Biochemist: The target is Helicobacter CutA, a divalent-cation tolerance protein: MLIIHTTTPTKKEAKNLIKILLESRLIACGQYFKIKSHYVWKDSKGKRKLCKEKEYLLILKTLPECYEKIQSLIHSHHSYEVPEILSFEAKAENAYNAWLVENLSL

The starting design is a 92-residue minibinder: GGEREARERREARRLAREAERLMRFLEGKEEFSIEDYRNAYNMARRIARLADAVDDQVALRILFRAYYNFRRFLREVIGYTLEELEEILAAQ

Structure prediction before any mutation:
């Protein structure tokens, strides 16, 4: 199976994105939770600034075959110009994997 | 149906324009007062609250974009993230 991570600035955006992906049958499950993000950002003068914000992390459970369509959909609906889209393969227990496959396109 | 969607889109565009006007006003200032921080914080909250109240996908895209742009403005021009502004205002 494939796990995809992405972040949104609001709970509403996270819920909306998960809804769209589920309705498109591109993910079998979407979860989200509030996180605190710490990062370095360059200001308008090019100086590095340490930033901290509250965001929402989404965990999307799918198959590798769905990745390109999911990436395209995230880019078209995500508010960030460069959204965080990270993916990694994971092993699923057989019954869970069967359920996951049953809920995707095809 | 269509009347609710049109109303939600009008409200989203109106609030987005109001946020843009506030950004232009603040961008013209050399220094920011506590009232300026409060107005900026409240604007971000208004955008998020309206997004919570609408379902139309066009209106949502307008509000999500406006919220992102406003948070970026806070960070790059005001010099504080939304969470940092919340902490400053809570300490008043």
């Amino acid at each position: 199976m494939l796990i995809i991570h992405t972040t949104t600035p609001t709970k509403k955006e996270a819920k909306n994105l998960i809804k769209i992906l589920l309705e498109s049958r591109l993910i079998a499950c979407g979860q989200y939770f509030k996180i605190k993000s710490h990062y370095v950002w360059k200001d308008s003068k090019g100086k590095r600034k340490l930033c901290k914000e509250k965001e929402y992390l989404l965990i999307l459970k799918t198959l590798p075959e769905c990745y390109e369509k999911i990436q395209s959909l995230i880019h078209s609906h995500h508010s960030y110009e460069v959204p965080e889209i990270l993916s990694f393969e994971a092993k699923a227990e057989n019954a869970y994997n069967a359920w996951l496959v049953e809920n995707l396109s095809l | 149906g269509g009347e609710r969607e049109a109303r939600e889109r009008r409200e989203a565009r109106r609030l987005a324009r109001e946020a843009e006007r506030l950004m232009r006003f603040l961008e013209g200032k050399e220094e920011f007062s506590i009232e300026d921080y409060r107005n900026a914080y409240n604007m971000a909250r208004r955008i998020a609250r309206l997004a919570d109240a609408v379902d139309d996908q066009v209106a949502l895209r307008i509000l999500f974009r406006a919220y992102y742009n406003f948070r970026r403005f806070l960070r790059e021009v005001i010099g504080y993230t939304l969470e940092e502004l919340e902490e400053i205002l809570a300490a008043q």

Where do they meet?

Structural biologist: Mostly along the binder's helix 3. Its L60, F64 and Y67 lie against a target patch spanning P9 to N16, and its Y68 rests on target S79 and Y80. Further along, binder R75 and E76 reach target W41, while the next loop and helix 4 follow the target strand around K52 to K54. Every structure and binding outcome here is a computer prediction, with nothing measured.

Biochemist: Does the first trial, F64N with Y80F in the binder, represent an improvement?

Structural biologist: No, a large predicted regression, with no reliable pose. F64 packs against target K12, E13 and N16, a surface that small, polar asparagine probably cannot cover. Binder Y80 only grazes target K49, though its substitution may contribute.

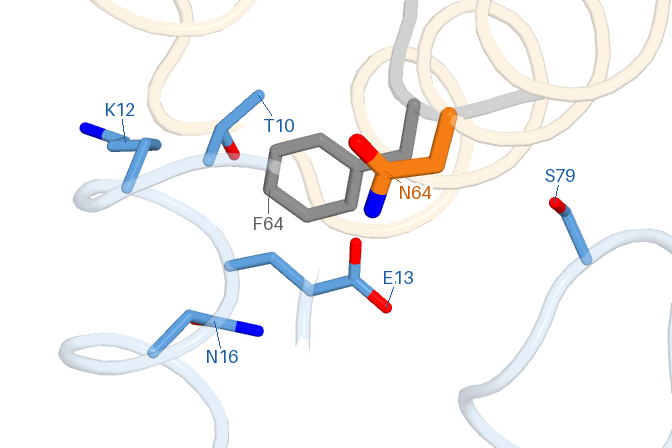
Binder F64N near target K12, E13 and N16, with the old side chain gray, the new one orange and target residues blue. Here and below, any dashes link polar atoms that lie close in one sampled model; the text counts only contacts that most of the models share.

Biochemist: Is binding better after A51F and E83A, or not?

Structural biologist: It's predicted to be worse, and the placement becomes uncertain. Alanine keeps little of the side chain that E83 lays against target K54, while phenylalanine adds bulk where A51 just brushes target K12. Either could be responsible.

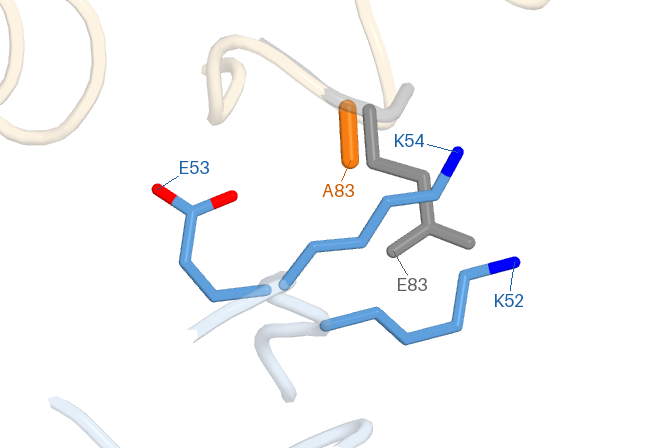
Binder E83A beside target K52, E53 and K54.

Biochemist: True or false: A48L with L74M changes binding very little.

Structural biologist: False; predicted binding deteriorates sharply, leaving no trustworthy pose. Neither original residue touches the target consistently, so contacts don't explain it. The binder's own helix packing may be disturbed.

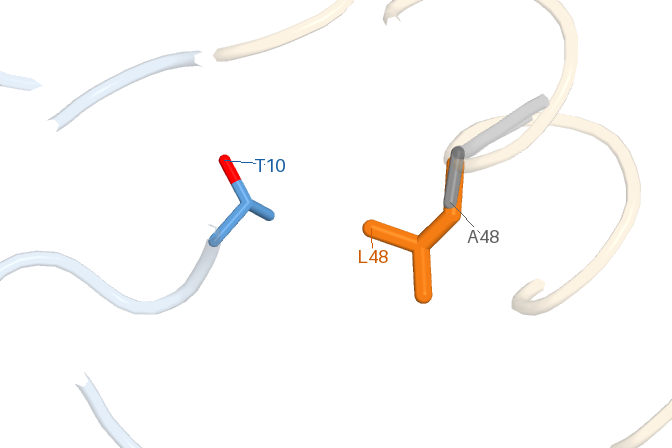
Binder A48L with target T10.

Biochemist: Do Q57I and R71L improve binding?

Structural biologist: No, they make modelled binding far worse, and the pose is unresolved. Isoleucine cannot reproduce the hydrogen bond from Q57 to target N16. Leucine also removes a positive charge at the edge of target P9, E53 and K54.

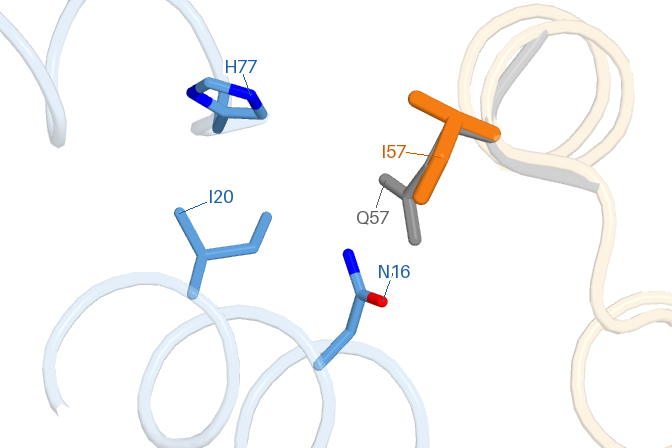
Binder Q57I, laid onto the earlier design's pose, near target N16, I20 and H77.

Biochemist: Which way does binding move with F64Y and E83R?

Structural biologist: Steeply downward in the prediction, with no dependable placement. Tyrosine adds a hydroxyl to the ring lying on target K12, E13 and N16, and arginine puts positive charge beside target K54. Both are plausible costs.

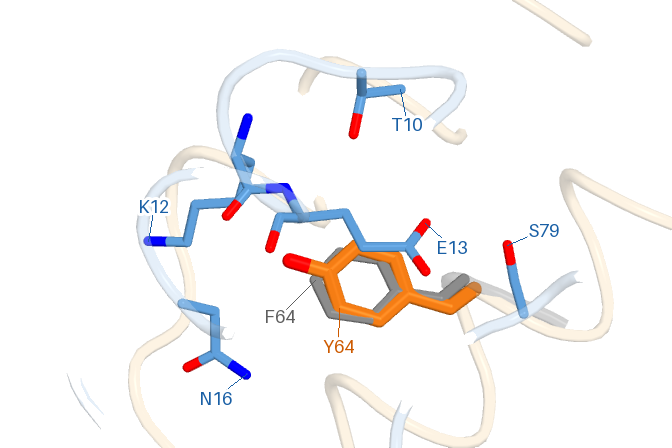
Binder F64Y, laid onto the earlier design's pose, near target K12, E13 and N16.

Biochemist: Does the R75Q, E87K variant lose affinity?

Structural biologist: Yes, much predicted affinity is lost, along with any clear pose. In the baseline, R75 packs on target W41 and C51 and forms a salt bridge with target E53, while E87 pairs with target K52. Neutralizing one charge and reversing the other presumably breaks both pairings.

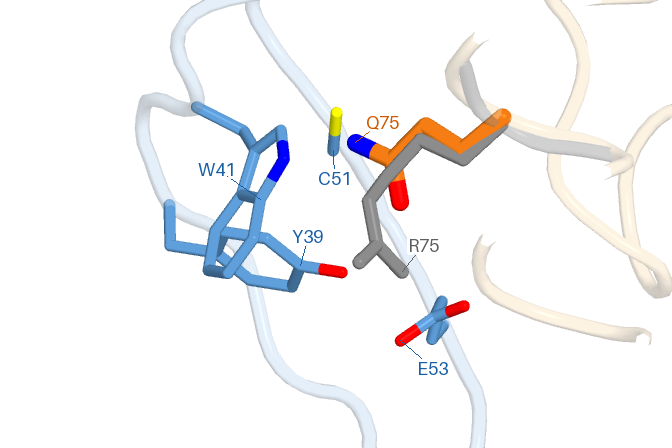
Binder R75Q, laid onto the earlier design's pose, near target W41, C51 and E53.

Biochemist: Is R71L with Y80E an improvement?

Structural biologist: No, a large computed regression, and the binder has no settled position. Both original residues touch lightly, R71 near target E53 and Y80 near target K49. Both trials containing R71L fare badly, which suggests the arginine matters, but neither isolates it.

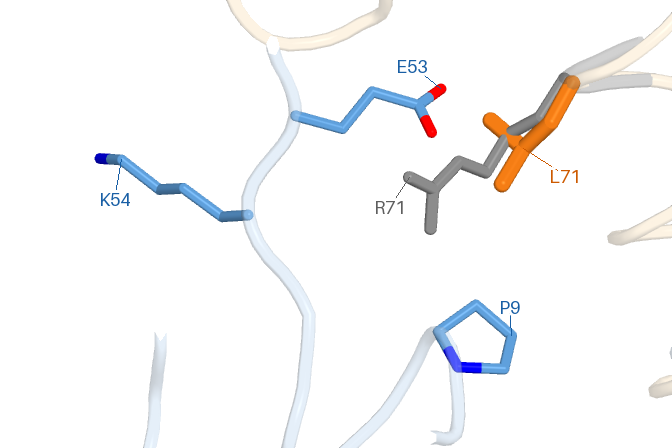
Binder R71L, laid onto the earlier design's pose, near target P9, E53 and K54.

Biochemist: Is binding better after L60G and E76L?

Structural biologist: It's predicted to be far worse, with no convincing pose. Glycine removes the side chain packed on target K12 and may loosen helix 3. Leucine's side chain cannot replace the hydrogen bond from E76 to target W41.

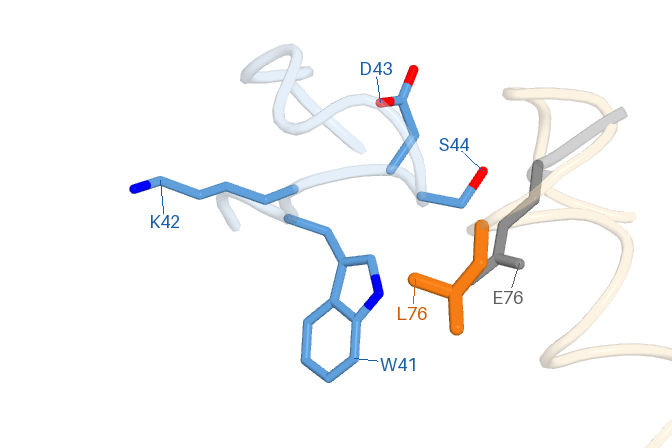
Binder E76L near target W41, K42, D43 and S44.

Biochemist: True or false: R75K with E76N leaves binding much the same.

Structural biologist: False; predicted binding improves, and this becomes the baseline. K75 keeps the salt bridge to target E53 and the packing on W41, gives up C51, and adds a hydrogen bond to target Y39. N76 still hydrogen-bonds to target W41, now packs on it too, and gains a backbone hydrogen bond to target S44. Shorter side chains that retain polarity seem to fit here, though the credit can't be divided.

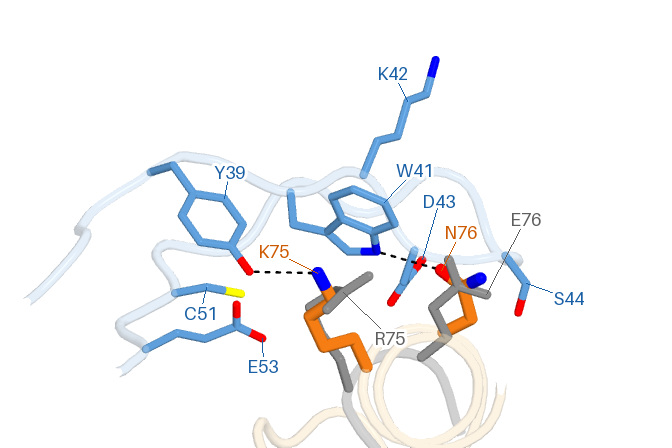
Binder R75K and E76N among target Y39, W41, S44 and E53.

Biochemist: Do R72Q and E83Y improve binding?

Structural biologist: Yes, in the prediction, and both are carried forward. E83 sits close to target E53, a like charge. Tyrosine removes that repulsion, packs along target K52 to K54, forms a backbone hydrogen bond to E53 and hydrogen-bonds to target K36. Binder R71 also gains packing on target E53 and hydrogen bonds to the backbone of P9 and K54. Q72 largely gives up the arginine's packing on target W41, so position 83 looks the likelier source of the gain.

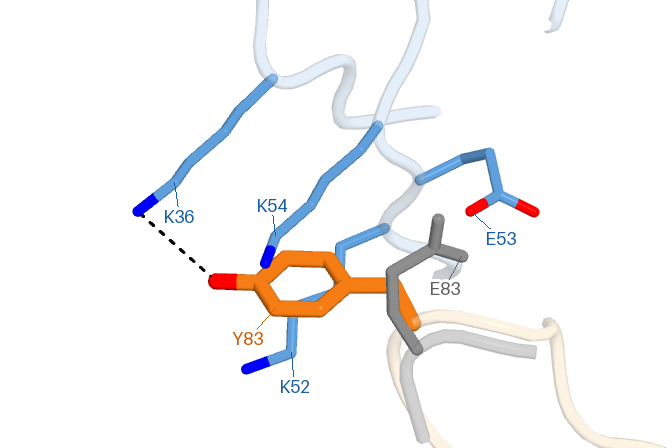
Binder E83Y beside target K36, K52, E53 and K54.

Biochemist: What direction does binding take with F25E and Y68G?

Structural biologist: Upward in the model, making this the baseline. Position 25 has no steady target contact before or after, and glycine gives up most of Y68's packing on target S79 and Y80. However, binder F64 now reaches target S79, and A51 gains a backbone hydrogen bond to target K12. Meanwhile binder Y83 loses target K36, and E86 loses its salt bridge to target K54. Removing the ring may let the helix settle differently, but an effect of F25E can't be excluded.

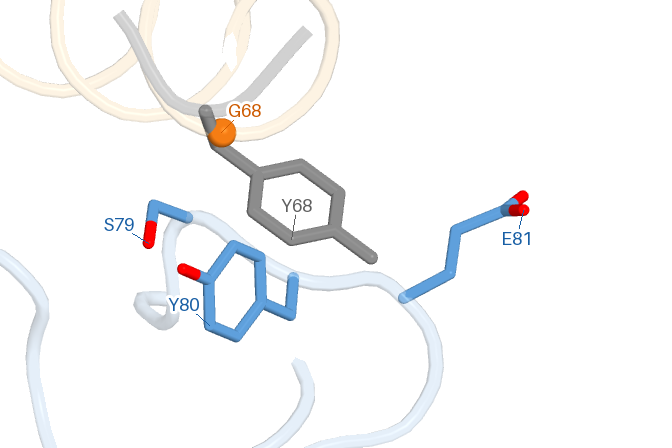
Binder Y68G near target S79, Y80 and E81.

Biochemist: Does the A51I, Y83E variant lose affinity?

Structural biologist: Yes, predicted affinity falls. I51 keeps the backbone bond to target K12 and adds packing. But glutamate at 83 again sits beside target E53 and no longer packs on K52, and binder R71 loses its packing on E53 and its bond to the K54 backbone. This partly undoes the changes seen with E83Y, supporting a preference for tyrosine.

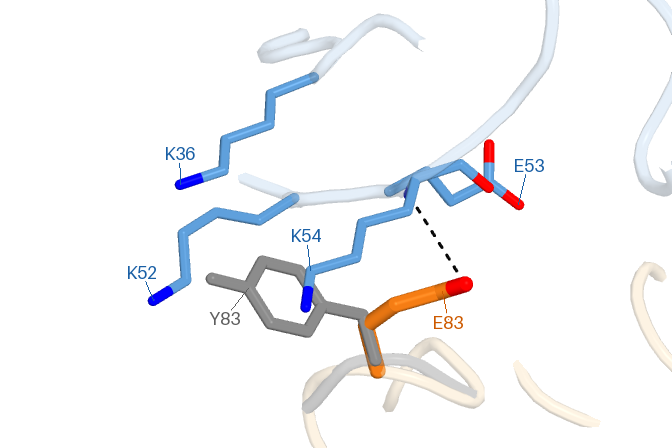
Binder Y83E beside target K52, E53 and K54.

Biochemist: Are D52H and R65H an improvement?

Structural biologist: No, a predicted regression. Position 52 only skims target K12 either way. R65 hydrogen-bonds to the backbone of target H78, whereas histidine, perhaps too short, merely brushes S79. Binder F64 also loses target S79, although E86 regains its salt bridge to target K54.

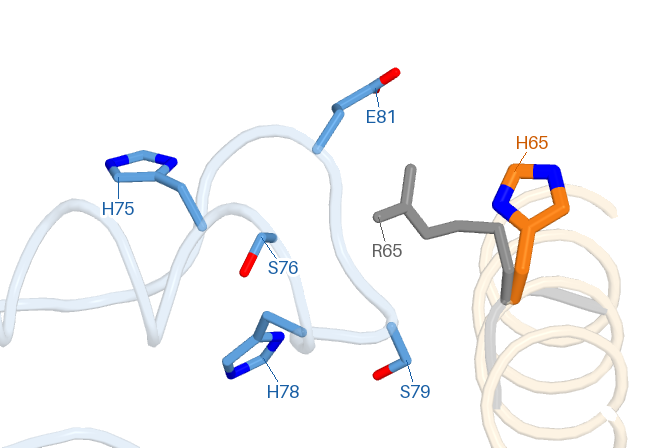
Binder R65H near target S76, H78 and S79.

Biochemist: Is binding better after D52Y and E87Q, or not?

Structural biologist: It's expected to be worse. Y52 gains packing on target K12, but neutral Q87 loses the salt bridge to target K52, and binder E84 stops packing on that lysine. The lost charge pair may outweigh the new contact, although removing the aspartate near target K12 could also cost something.

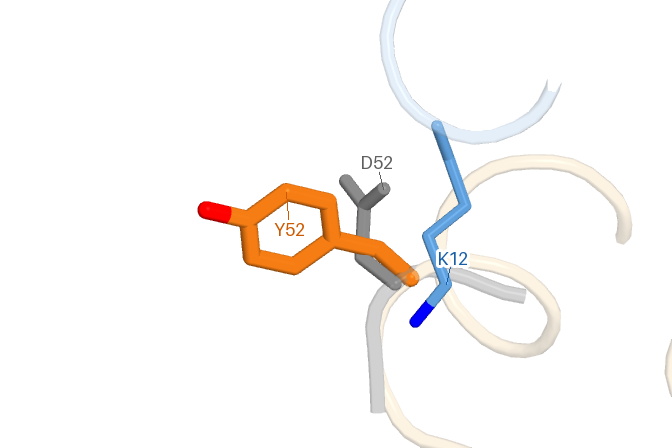
Binder D52Y beside target K12.

Biochemist: True or false: D52G with F64M makes little difference.

Structural biologist: False; computed binding deteriorates greatly. Where F64 spans target K12, E13, N16 and S79, methionine holds only E13, suggesting that a flexible chain is a poor substitute for the flat ring. Binder L60 picks up target N16, but Y83 loses its backbone bond to target E53. G52 remains marginal to target K12, though it could weaken helix 2.

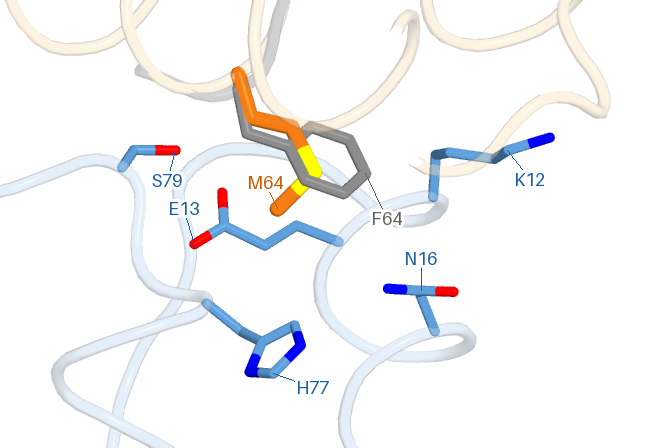
Binder F64M near target K12, E13, N16 and S79.

Biochemist: Do R61T and G68Y improve binding?

Structural biologist: No, they make predicted binding worse. Threonine loses R61's hydrogen bond to the target S76 backbone and its packing on H77. Y68 again packs on target S79 and Y80, binder Y83 recovers target K36, and K75 gains target C51, yet F64 loses target S79. The two rings may compete for that serine, but the loss of R61 could equally explain the result.

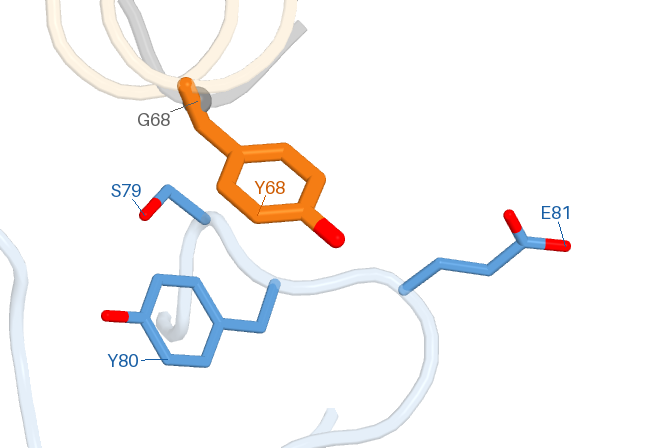
Binder G68Y near target S79, Y80 and E81.

Biochemist: Which way does binding go with N76R and Y80L in the binder?

Structural biologist: Downward, by prediction. R76 keeps the backbone bonds to target S44 and packs there, but lacks asparagine's hydrogen bond to W41. Leucine loses the packing that binder Y80 now makes on target K49. Binder Y83 also loses its backbone bond to target E53, and a new hydrogen bond from R61 to target H77 apparently doesn't compensate.

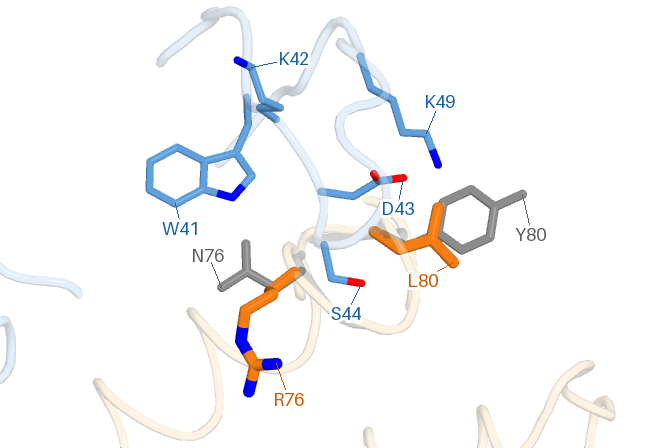
Binder N76R and Y80L near target W41, S44 and K49.

Biochemist: Does the binder lose affinity with F64Y and Y80K?

Structural biologist: Yes, the predicted loss is large. Y64 retains target E13 and S79 but loses K12 and N16, perhaps because the hydroxyl displaces the ring. K80 no longer contacts target K49, a like charge. Binder L60 also leaves target K12, and R71 loses its packing on target E53 and its bond to the K54 backbone.

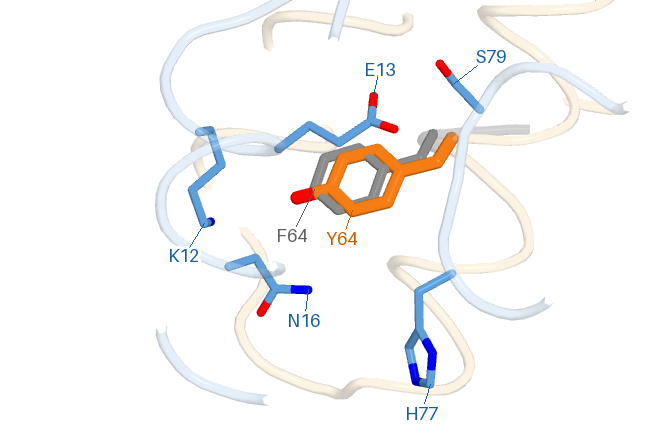
Binder F64Y near target K12, E13, N16 and S79.

Biochemist: Which design is best overall?

Structural biologist: The one carrying F25E, Y68G, R72Q, R75K, E76N and E83Y. It has a confidently modelled interface and is predicted to bind far better than the start: GGEREARERREARRLAREAERLMRELEGKEEFSIEDYRNAYNMARRIARLADAVDDQVALRILFRAYGNFRQFLKNVIGYTLYELEEILAAQ

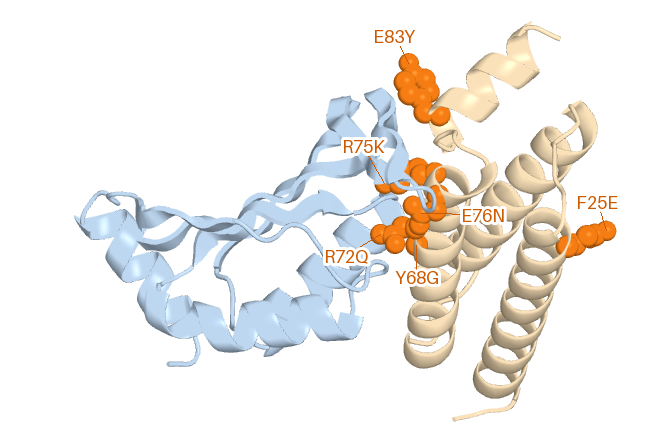
The final complex, with the target pale blue, the binder pale orange and side chains that differ from the start as orange spheres.

Biochemist: So what does this target want from a binder?

Structural biologist: With the caution that every substitution comes paired with another, the predictions favor a hydrophobic face on helix 3: L60 and F64 against target K12 and its neighbors, and Y67 on target P9 and T10. Every variant replacing F64 fares far worse, whether with asparagine, methionine or tyrosine. Nearby, they favor Q57 for hydrogen bonding to target N16, long arginines at 61 and 65 to reach the target backbone at S76 and H78, and possibly little bulk at 68.

Toward the target's strands, they favor R71 for a salt bridge to target E53, K75 and N76 for packing and hydrogen bonding around target Y39, W41 and S44, and tyrosines at 80 and 83 against target K49 and K52 to K54. An acidic residue at 87 suits target K52.

They disfavor an acid at 83 beside target E53, positive charges at 80, 83 or 87 facing the target's lysines, and hydrophobic replacements for the polar side chains at 57, 71 and 76. Extra packing on target K12 from position 51 or 52 doesn't make up for losses elsewhere in these predictions.